User: The target is a phosphoesterase from Desulfobacterales.

Target sequence: MTKIGVISDTHMRMPNERMFRLAERQFKDVSMVLHAGDLVSIRVLDAFIDKKVVAVCGNMCERDSTQVLSPKEVITVEGVRIGLIHGYGSRTGLEDRIFKEFDDVEAIVYGHTHSPANHLKQGVLMFNPGAFTSYSMGTETGTVGVLTVDEKGISGEILPL

Starting minibinder sequence: SKYGGMTIEEFEDEVLRMFRLALRTNDLKILDEIEQLMKENPEHAKELKETFEGIKKMVLEAQ

Predicted structure:
């Protein structure tokens, strides 16, 4: 059984206290971290320096991060293939568009909408951890995700910060 | 001084390392060291002050 931490839409240059707390608590025992894009700088990932991290660039990172980050990635964990992409364009039809970006994956991890998602589309897990940086009525409402890969395949959970 | 001559990159790398260490150990001496580093580099420290206050609160609550 392998657990994978998932974050997206951090919109910051450096890790903040909440990200350090995440690293030491909810992500303490994950074996790797996926970032689904919209980071200002890869420096934000320094909270997870002692773990394997895979990130994609989002709409904001193209100027500074294109040398380091790809627009999409495929990660294989215990034989399970996971697509990683930020997403693009309108919220309407987004999952149809990103679904076509990958072949032969069991999950697609994405961001862009800032809205958590955890459901199947044609047998593929569509997983959005929500935005790390989010507010509602003056209260921080950010979310993260955890994926579990085991002998049954892949499943996800959305966690509040 | 103990922390003189640091570039901003060296300063940020060291502070972030100490933040992780402080949370992992809950050692108050690490908080004291971070304060020293930030006081000796006030221009570099501006972006990380709020984060440090959060780290300090977490370490103090764990005592």
């Amino acid at each position: 059984m392998t657990k994978i931490g998932v974050i997206s839409d951090t919109h910051m240059r450096m890790p903040n206290e909440r990200m350090f707390r995440l690293a030491e608590r909810q992500f303490k025992d994950v074996s790797m971290v996926l970032h689904a894009g919209d980071l200002v700088s890869i420096r934000v990932l320094d909270a997870f320096i002692d773990k394997k991290v895979v990130a994609v660039c989002g709409n904001m990172c193209e100027r500074d991060s294109t040398q380091v980050l790809s627009p999409k990635e495929v990660i294989t964990v215990e034989g399970v293939r996971i697509g990683l992409i930020h997403g693009y364009g309108s919220r309407t039809g987004l999952e149809d568009r990103i679904f076509k970006e990958f072949d032969d994956v069991e999950a697609i991890v994405y961001g862009h909408t800032h809205s958590p998602a955890n459901h199947l589309k044609q047998g593929v897990l569509m997983f959005n951890p929500g935005a790390f940086t989010s507010y509602s009525m003056g209260t921080e409402t950010g979310t993260v995700g955890v994926l579990t890969v085991d002998e049954k395949g892949i499943s996800g959970e959305i966690l509040p910060l | 001084s103990k922390y003189g001559g640091m570039t901003i990159e060296e300063f940020e790398d060291e502070v972030l390392r100490m933040f992780r260490l402080a949370l992992r150990t809950n050692d108050l001496k690490i908080l004291d060291e971070i304060e020293q580093l930030m006081k000796e580099n006030p221009e570099h420290a501006k972006e990380l002050k709020e984060t440090f206050e959060g780290i300090k609160k977490m370490v103090l609550e764990a005592q």

Reply: All structures and effects on binding discussed here are computed predictions, with no experimental test behind them.

User: What does E to L at position 12 of the binder do?

Reply: E12, in helix 1, forms salt bridges with target R13 and R43 and touches target M14. The mutation is predicted to impair binding severely. Leucine lies against target M14 and R43, but the bridges vanish, as does the one from binder E47 to target R13. In this setting, nonpolar contact apparently cannot replace the charge pairing.

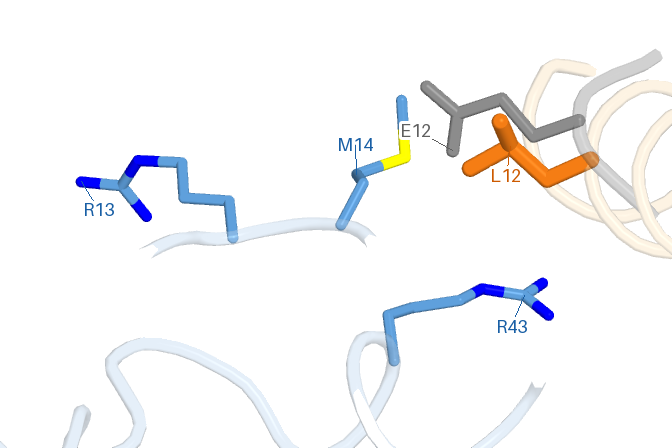
E to L at position 12, with the old side chain gray, the new one orange, and target R13, M14 and R43 blue. Here and below, any dashes link polar atoms that lie close in one sampled model; the discussion ignores those that don't recur across predictions.

User: What about E to Q at position 12?

Reply: This replaces the same arginine-pairing glutamate with an amide, and it is predicted to destabilize the complex. Glutamine still touches target M14 and hydrogen bonds to target R43, which may explain why it costs less than leucine.

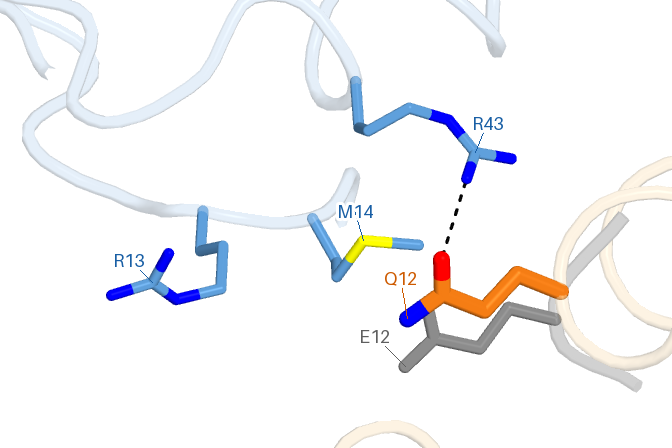
E to Q at position 12, beside target R13, M14 and R43.

User: And R to L at position 20 with I to L at position 55?

Reply: Binder R20 rests on target F20 and I49 and hydrogen bonds to the backbone of target D46. Binder I55, in helix 3, also meets target F20. The pair is predicted to impair binding greatly. The variant has no reliable placement on the target, and neither mutation can be singled out.

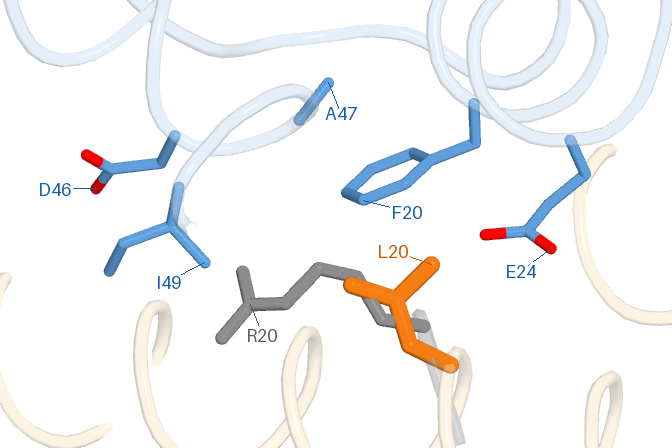
R to L at position 20, overlaid on the earlier pose, with target F20, E24, D46, A47 and I49.

User: How about E to R at position 12 with E to K at position 47?

Reply: Both binder glutamates pair with target R13 and touch M14, and E12 also pairs with target R43. These mutations are predicted to destabilize the complex strongly. The binding geometry is uncertain, though repulsion from the target's arginines is a plausible cause.

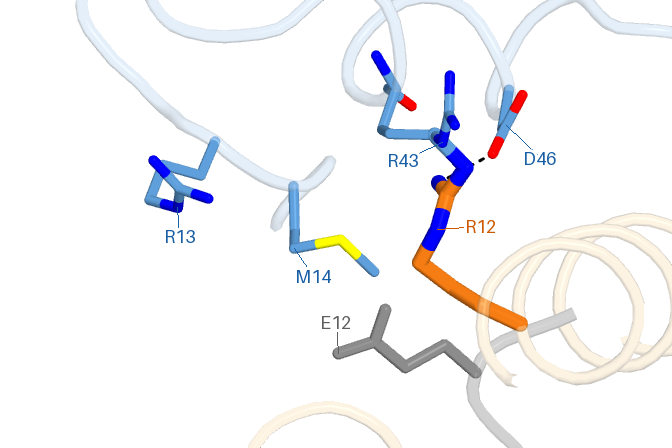
E to R at position 12, near target R13, M14, R43 and D46.

User: What happens with E to M at position 12?

Reply: Methionine replaces the acid that bridges target R13 and R43, and it is predicted to impair binding sharply. No dependable arrangement emerges. Methionine is flexible but uncharged, so it probably leaves those arginines poorly compensated.

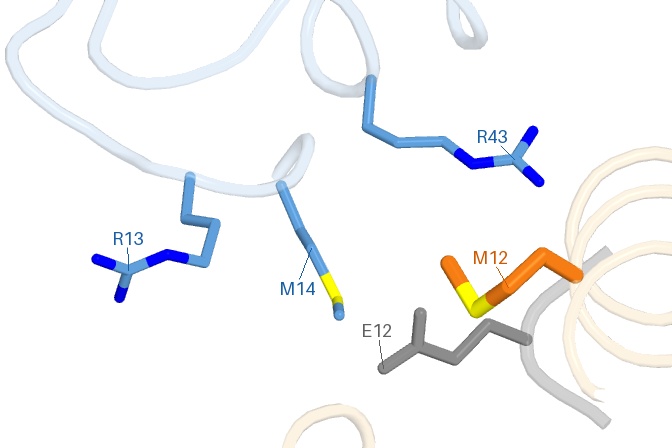
E to M at position 12, with target R13, M14 and R43.

User: And R to E at position 20?

Reply: Binder R20 lies along target F20 and I49 and reaches the backbone of target D46. Reversing its charge is predicted to destabilize the complex severely. The new contacts cannot be assigned with confidence, but an acid may be unwelcome near target D46 and D50.

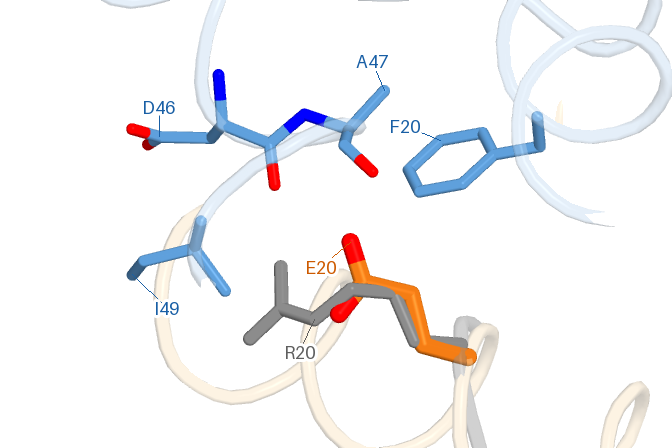
R to E at position 20, overlaid on the earlier pose, with target F20, D46, A47 and I49.

User: What about E to R at position 12 with E to D at position 47?

Reply: The original glutamates share target R13 and M14, with binder E12 also bridging to target R43. This combination is predicted to impair binding heavily, and where the binder sits is unclear. Keeping a shorter acid at position 47 seems insufficient when position 12 turns positive.

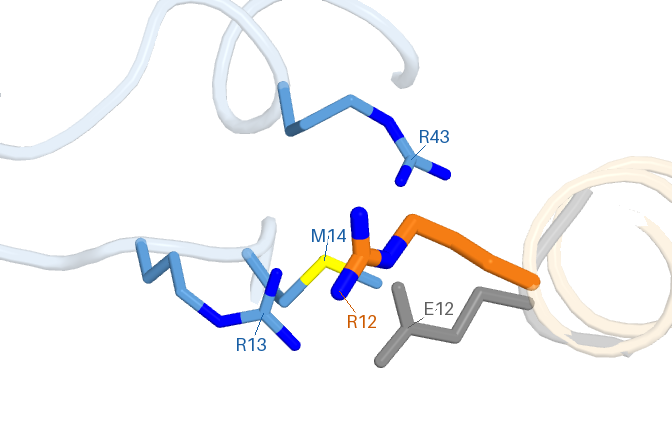
E to R at position 12, superimposed on the earlier pose, with target R13, M14 and R43.

User: What does E to R at position 12 do alone?

Reply: It replaces the partner of target R13 and R43 while leaving binder E47 in place. It is predicted to destabilize the complex greatly. The new arginine touches target M14 and R43, bringing like charges together, which probably disturbs the wider interface. Binder R20 gains a salt bridge to target E24 but leaves I49, binder L16 leaves target P15, and binder R24 loses its bridge to target D50.

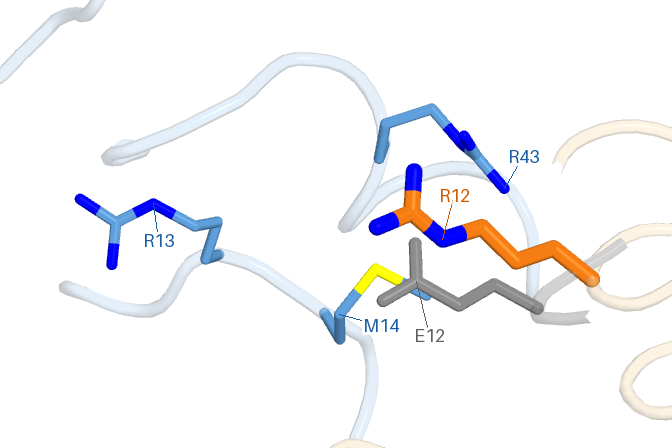
E to R at position 12, beside target R13, M14 and R43.

User: And E to K at position 12?

Reply: Swapping the glutamate between target R13 and R43 for lysine is predicted to impair binding by a wide margin. Lysine retains only the contact with target M14. Binder E9 picks up a salt bridge to target R43, but that apparently cannot offset a positive charge in this basic patch.

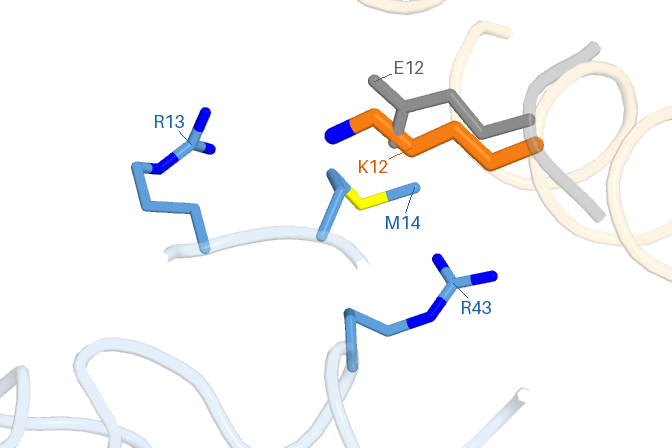
E to K at position 12, with target R13, M14 and R43.

User: What comes of I to H at position 55?

Reply: Binder I55 sits against the ring of target F20. Histidine is predicted to destabilize the complex strongly. There is no trustworthy pose to interpret, though a more polar side chain may suit this hydrophobic spot poorly.

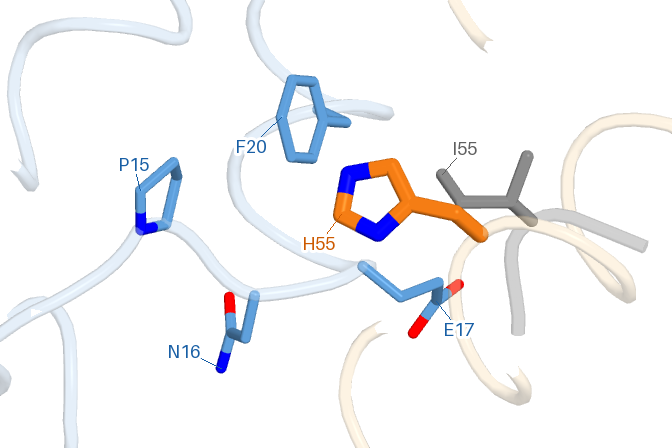
I to H at position 55, overlaid on the earlier pose, with target P15, N16, E17 and F20.

User: How does L to A at position 16 fare?

Reply: Binder L16, in helix 1, nestles among target P15, F20 and D46. The mutation is predicted to impair binding severely. Alanine reaches only target F20, and the bridges from binder E12 to target R13 and binder D13 to target R43 disappear. Binder R20 shifts from target I49 toward A23 and E24. The small side chain likely leaves a gap that unsettles its neighbors.

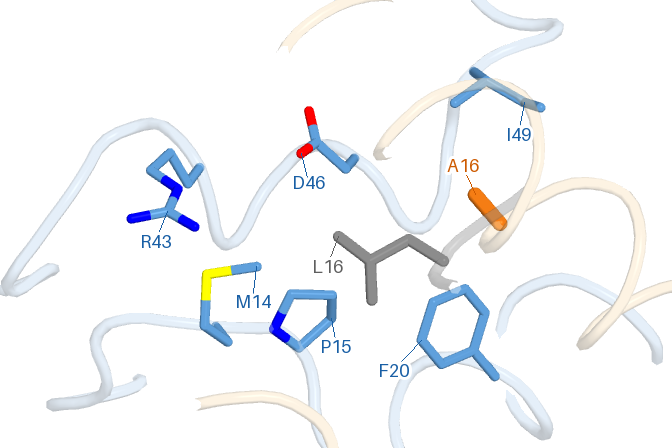
L to A at position 16, amid target M14, P15, F20, R43, D46 and I49.

User: And L to F at position 16?

Reply: Phenylalanine replaces the leucine touching target P15, F20 and D46, and it is predicted to improve binding, so this variant takes over from the starting design as the running best. The ring keeps those contacts and adds target M14 and R43, suggesting that it fills the available space more fully.

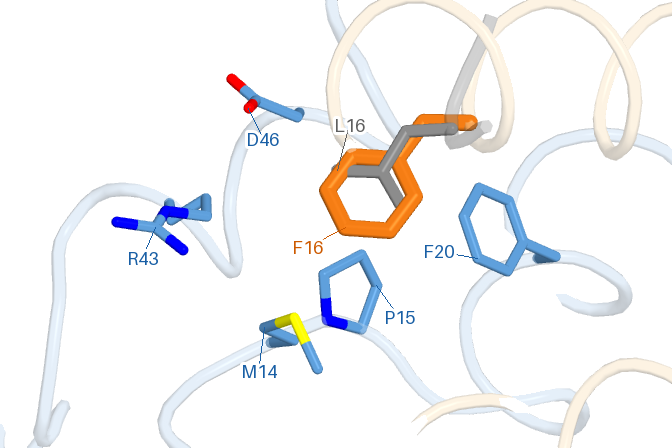
L to F at position 16, amid target M14, P15, F20, R43 and D46.

User: From that design, what does F to M at position 19 do?

Reply: Binder F19 leans on target F20 from helix 1. Methionine is predicted to destabilize the complex relative to the running best. It touches the same residue, so the contacts alone do not explain the difference.

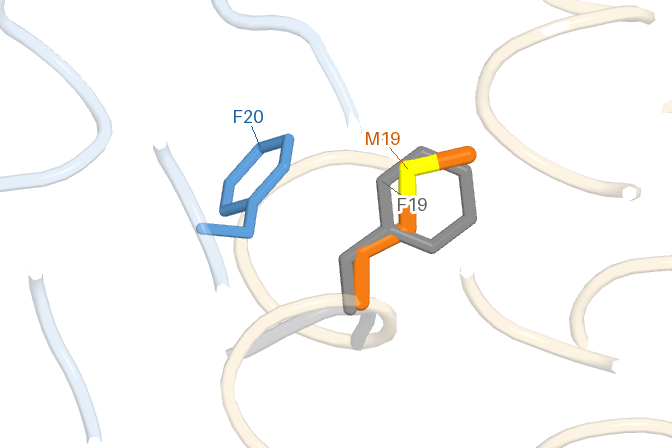
F to M at position 19, next to target F20.

User: What about L to F at position 23 with E to Q at position 50?

Reply: Binder L23 contacts target F20 and E24, with a backbone hydrogen bond to target R25, while binder E50 only grazes target E17. Together the mutations are predicted to impair binding. F23 adds target R21, Q50 stays peripheral, and binder N26 gains a hydrogen bond to target R25. However, binder T51 and I55 lose target F20, so the larger ring may displace helix 3, although this round does not isolate it.

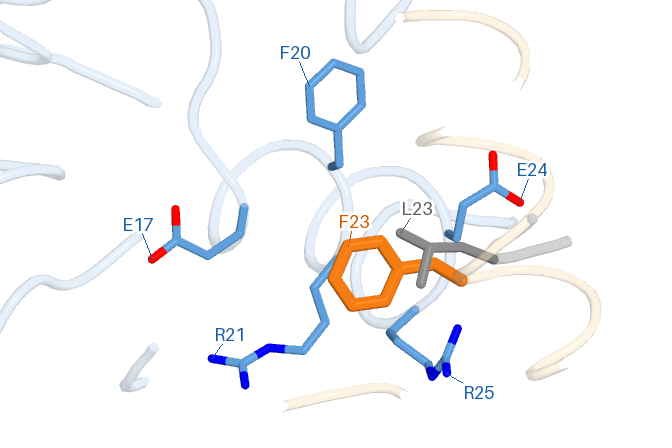
L to F at position 23, with target E17, F20, R21, E24 and R25.

User: And F to L at position 16 with E to P at position 47?

Reply: Binder F16 touches target M14, P15, F20, R43 and D46, while binder E47 pairs with target R13 and meets M14. The combination is predicted to destabilize the complex. Leucine loses target R43, proline makes no lasting contact, and binder R24 and I55 lose target E24 and E17, respectively. Reduced packing, lost charge pairing and proline's tendency to disrupt helices could all contribute.

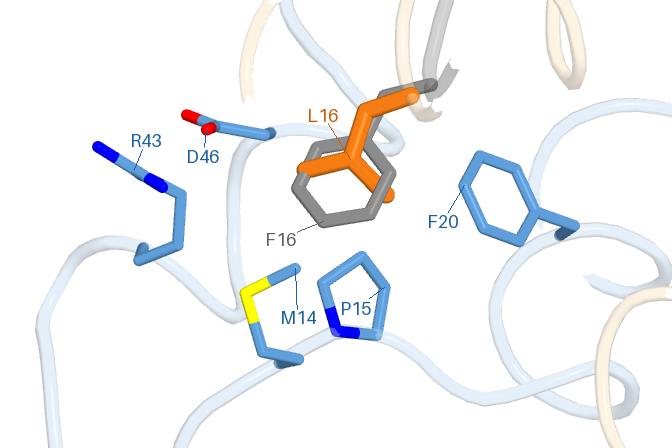
F to L at position 16, among target M14, P15, F20, R43 and D46.

User: How about R to I at position 20 with E to R at position 47?

Reply: Binder R20 contacts target F20 and the D46 backbone, and binder E47 engages target R13 and M14. This pair is predicted to impair binding greatly. Isoleucine keeps target F20 without the hydrogen bond, while R47 sits close to target R13 and R43. Binder L48 also loses target M14. Charge repulsion is a likely contributor, though the mutations' separate effects are unknown.

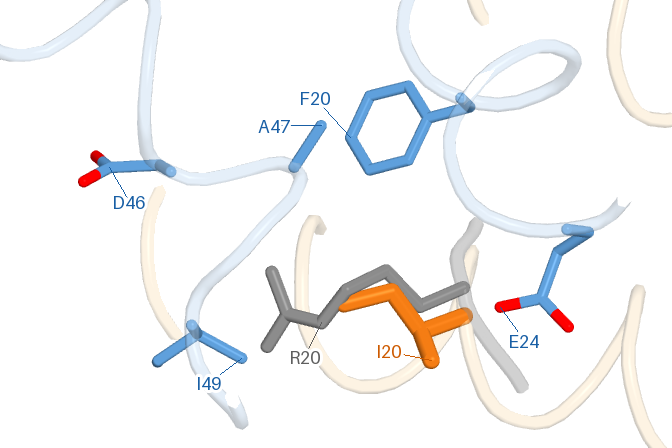
R to I at position 20, with target F20, E24, D46, A47 and I49.

User: What does E to L at position 12 do with D to S at position 13?

Reply: Binder E12 bridges target R13 and R43 and touches M14, while binder D13 lies near the like-charged target D46. The pair is predicted to stabilize the complex and joins F16 in the running best. L12 rests against target M14 and R43, S13 has no persistent contact, and binder E9 now pairs with target R43. Binder R20 trades the target's D46 backbone for A23 and E24, and binder F16 and R24 lose target M14 and D50, respectively.

Relieving repulsion while E9 supplies the charge may make leucine useful. Its contrast with the first round could stem from S13, F16 or both.

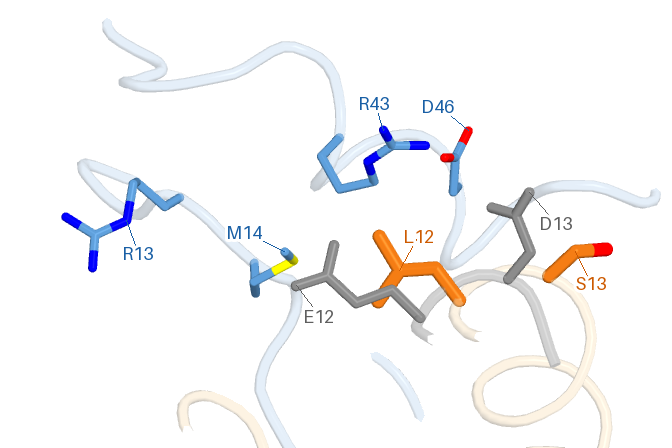
E to L at position 12 and D to S at position 13, with target R13, M14, R43 and D46.

User: What about M to Q at position 58?

Reply: Binder M58, in helix 3, lies across target E17 and R21. Glutamine is predicted to impair binding. It keeps target R21 and hydrogen bonds to R25 but loses E17. Methionine may better cover the nonpolar stems of those charged side chains.

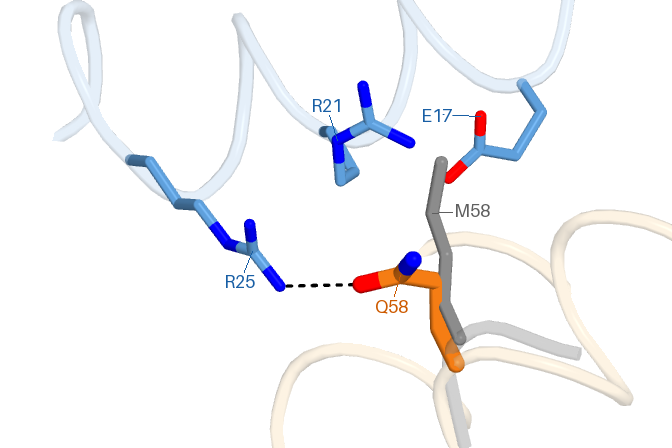
M to Q at position 58, near target E17, R21 and R25.

User: And E to D at position 9 with F to M at position 19?

Reply: Binder E9 pairs with target R43, and binder F19 touches target F20. Predicted binding is essentially unchanged, so the running best stays. Both contacts survive. Since M19 alone is unfavorable in an earlier round, either D9 or the changed background may compensate.

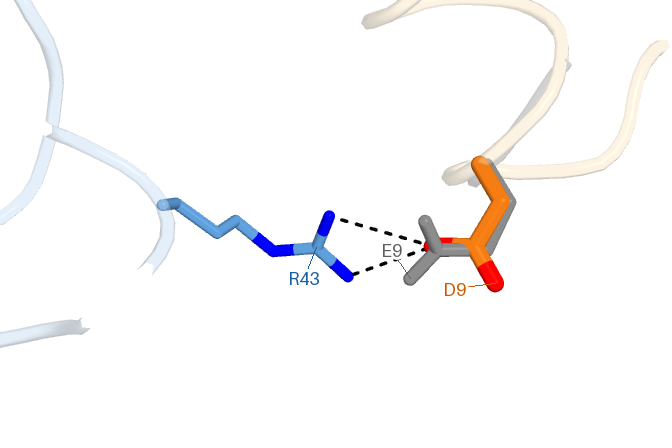
E to D at position 9, beside target R43.

User: Which design comes out best, and what does this target want?

Reply: The best carries E to L at position 12, D to S at position 13 and L to F at position 16. Together these are predicted to improve binding greatly over the start, with a confidently modeled interface.

Final sequence: SKYGGMTIEEFLSEVFRMFRLALRTNDLKILDEIEQLMKENPEHAKELKETFEGIKKMVLEAQ

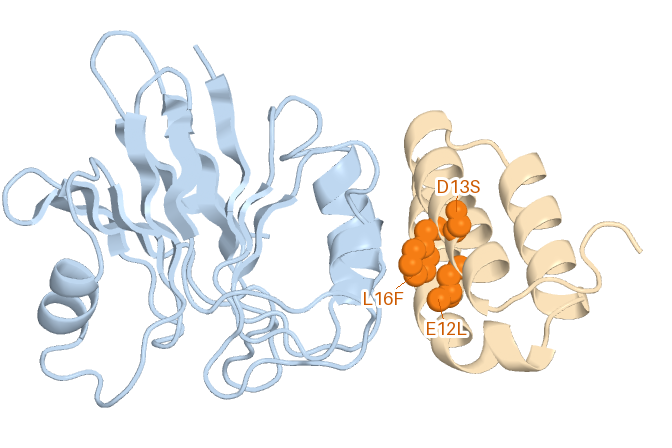
The final complex, with the target pale blue, the binder pale orange and side chains that differ from the start as orange spheres.

The predictions favor a hydrophobic cluster around target F20, built from binder F16, F19 and L23 in helix 1 and T51 and I55 in helix 3. Position 16 does best with an aromatic ring, ahead of leucine and far ahead of alanine. Binder L12 and L48 cover target M14, and binder M58 spans target E17 and R21.

Around that core, they favor complementary charges: acids at binder positions 9 and 47 for target R43 and R13, and arginines at binder positions 20 and 24 for the acidic patch of target E24 and D50. Leucine at position 12 is favored only alongside S13 and F16, whereas glutamate beats every replacement tried in the starting design.

The predictions argue against positive charge at binder position 12 and probably 47, an acid at 20, a small residue at 16, and polar replacements at 55 or 58.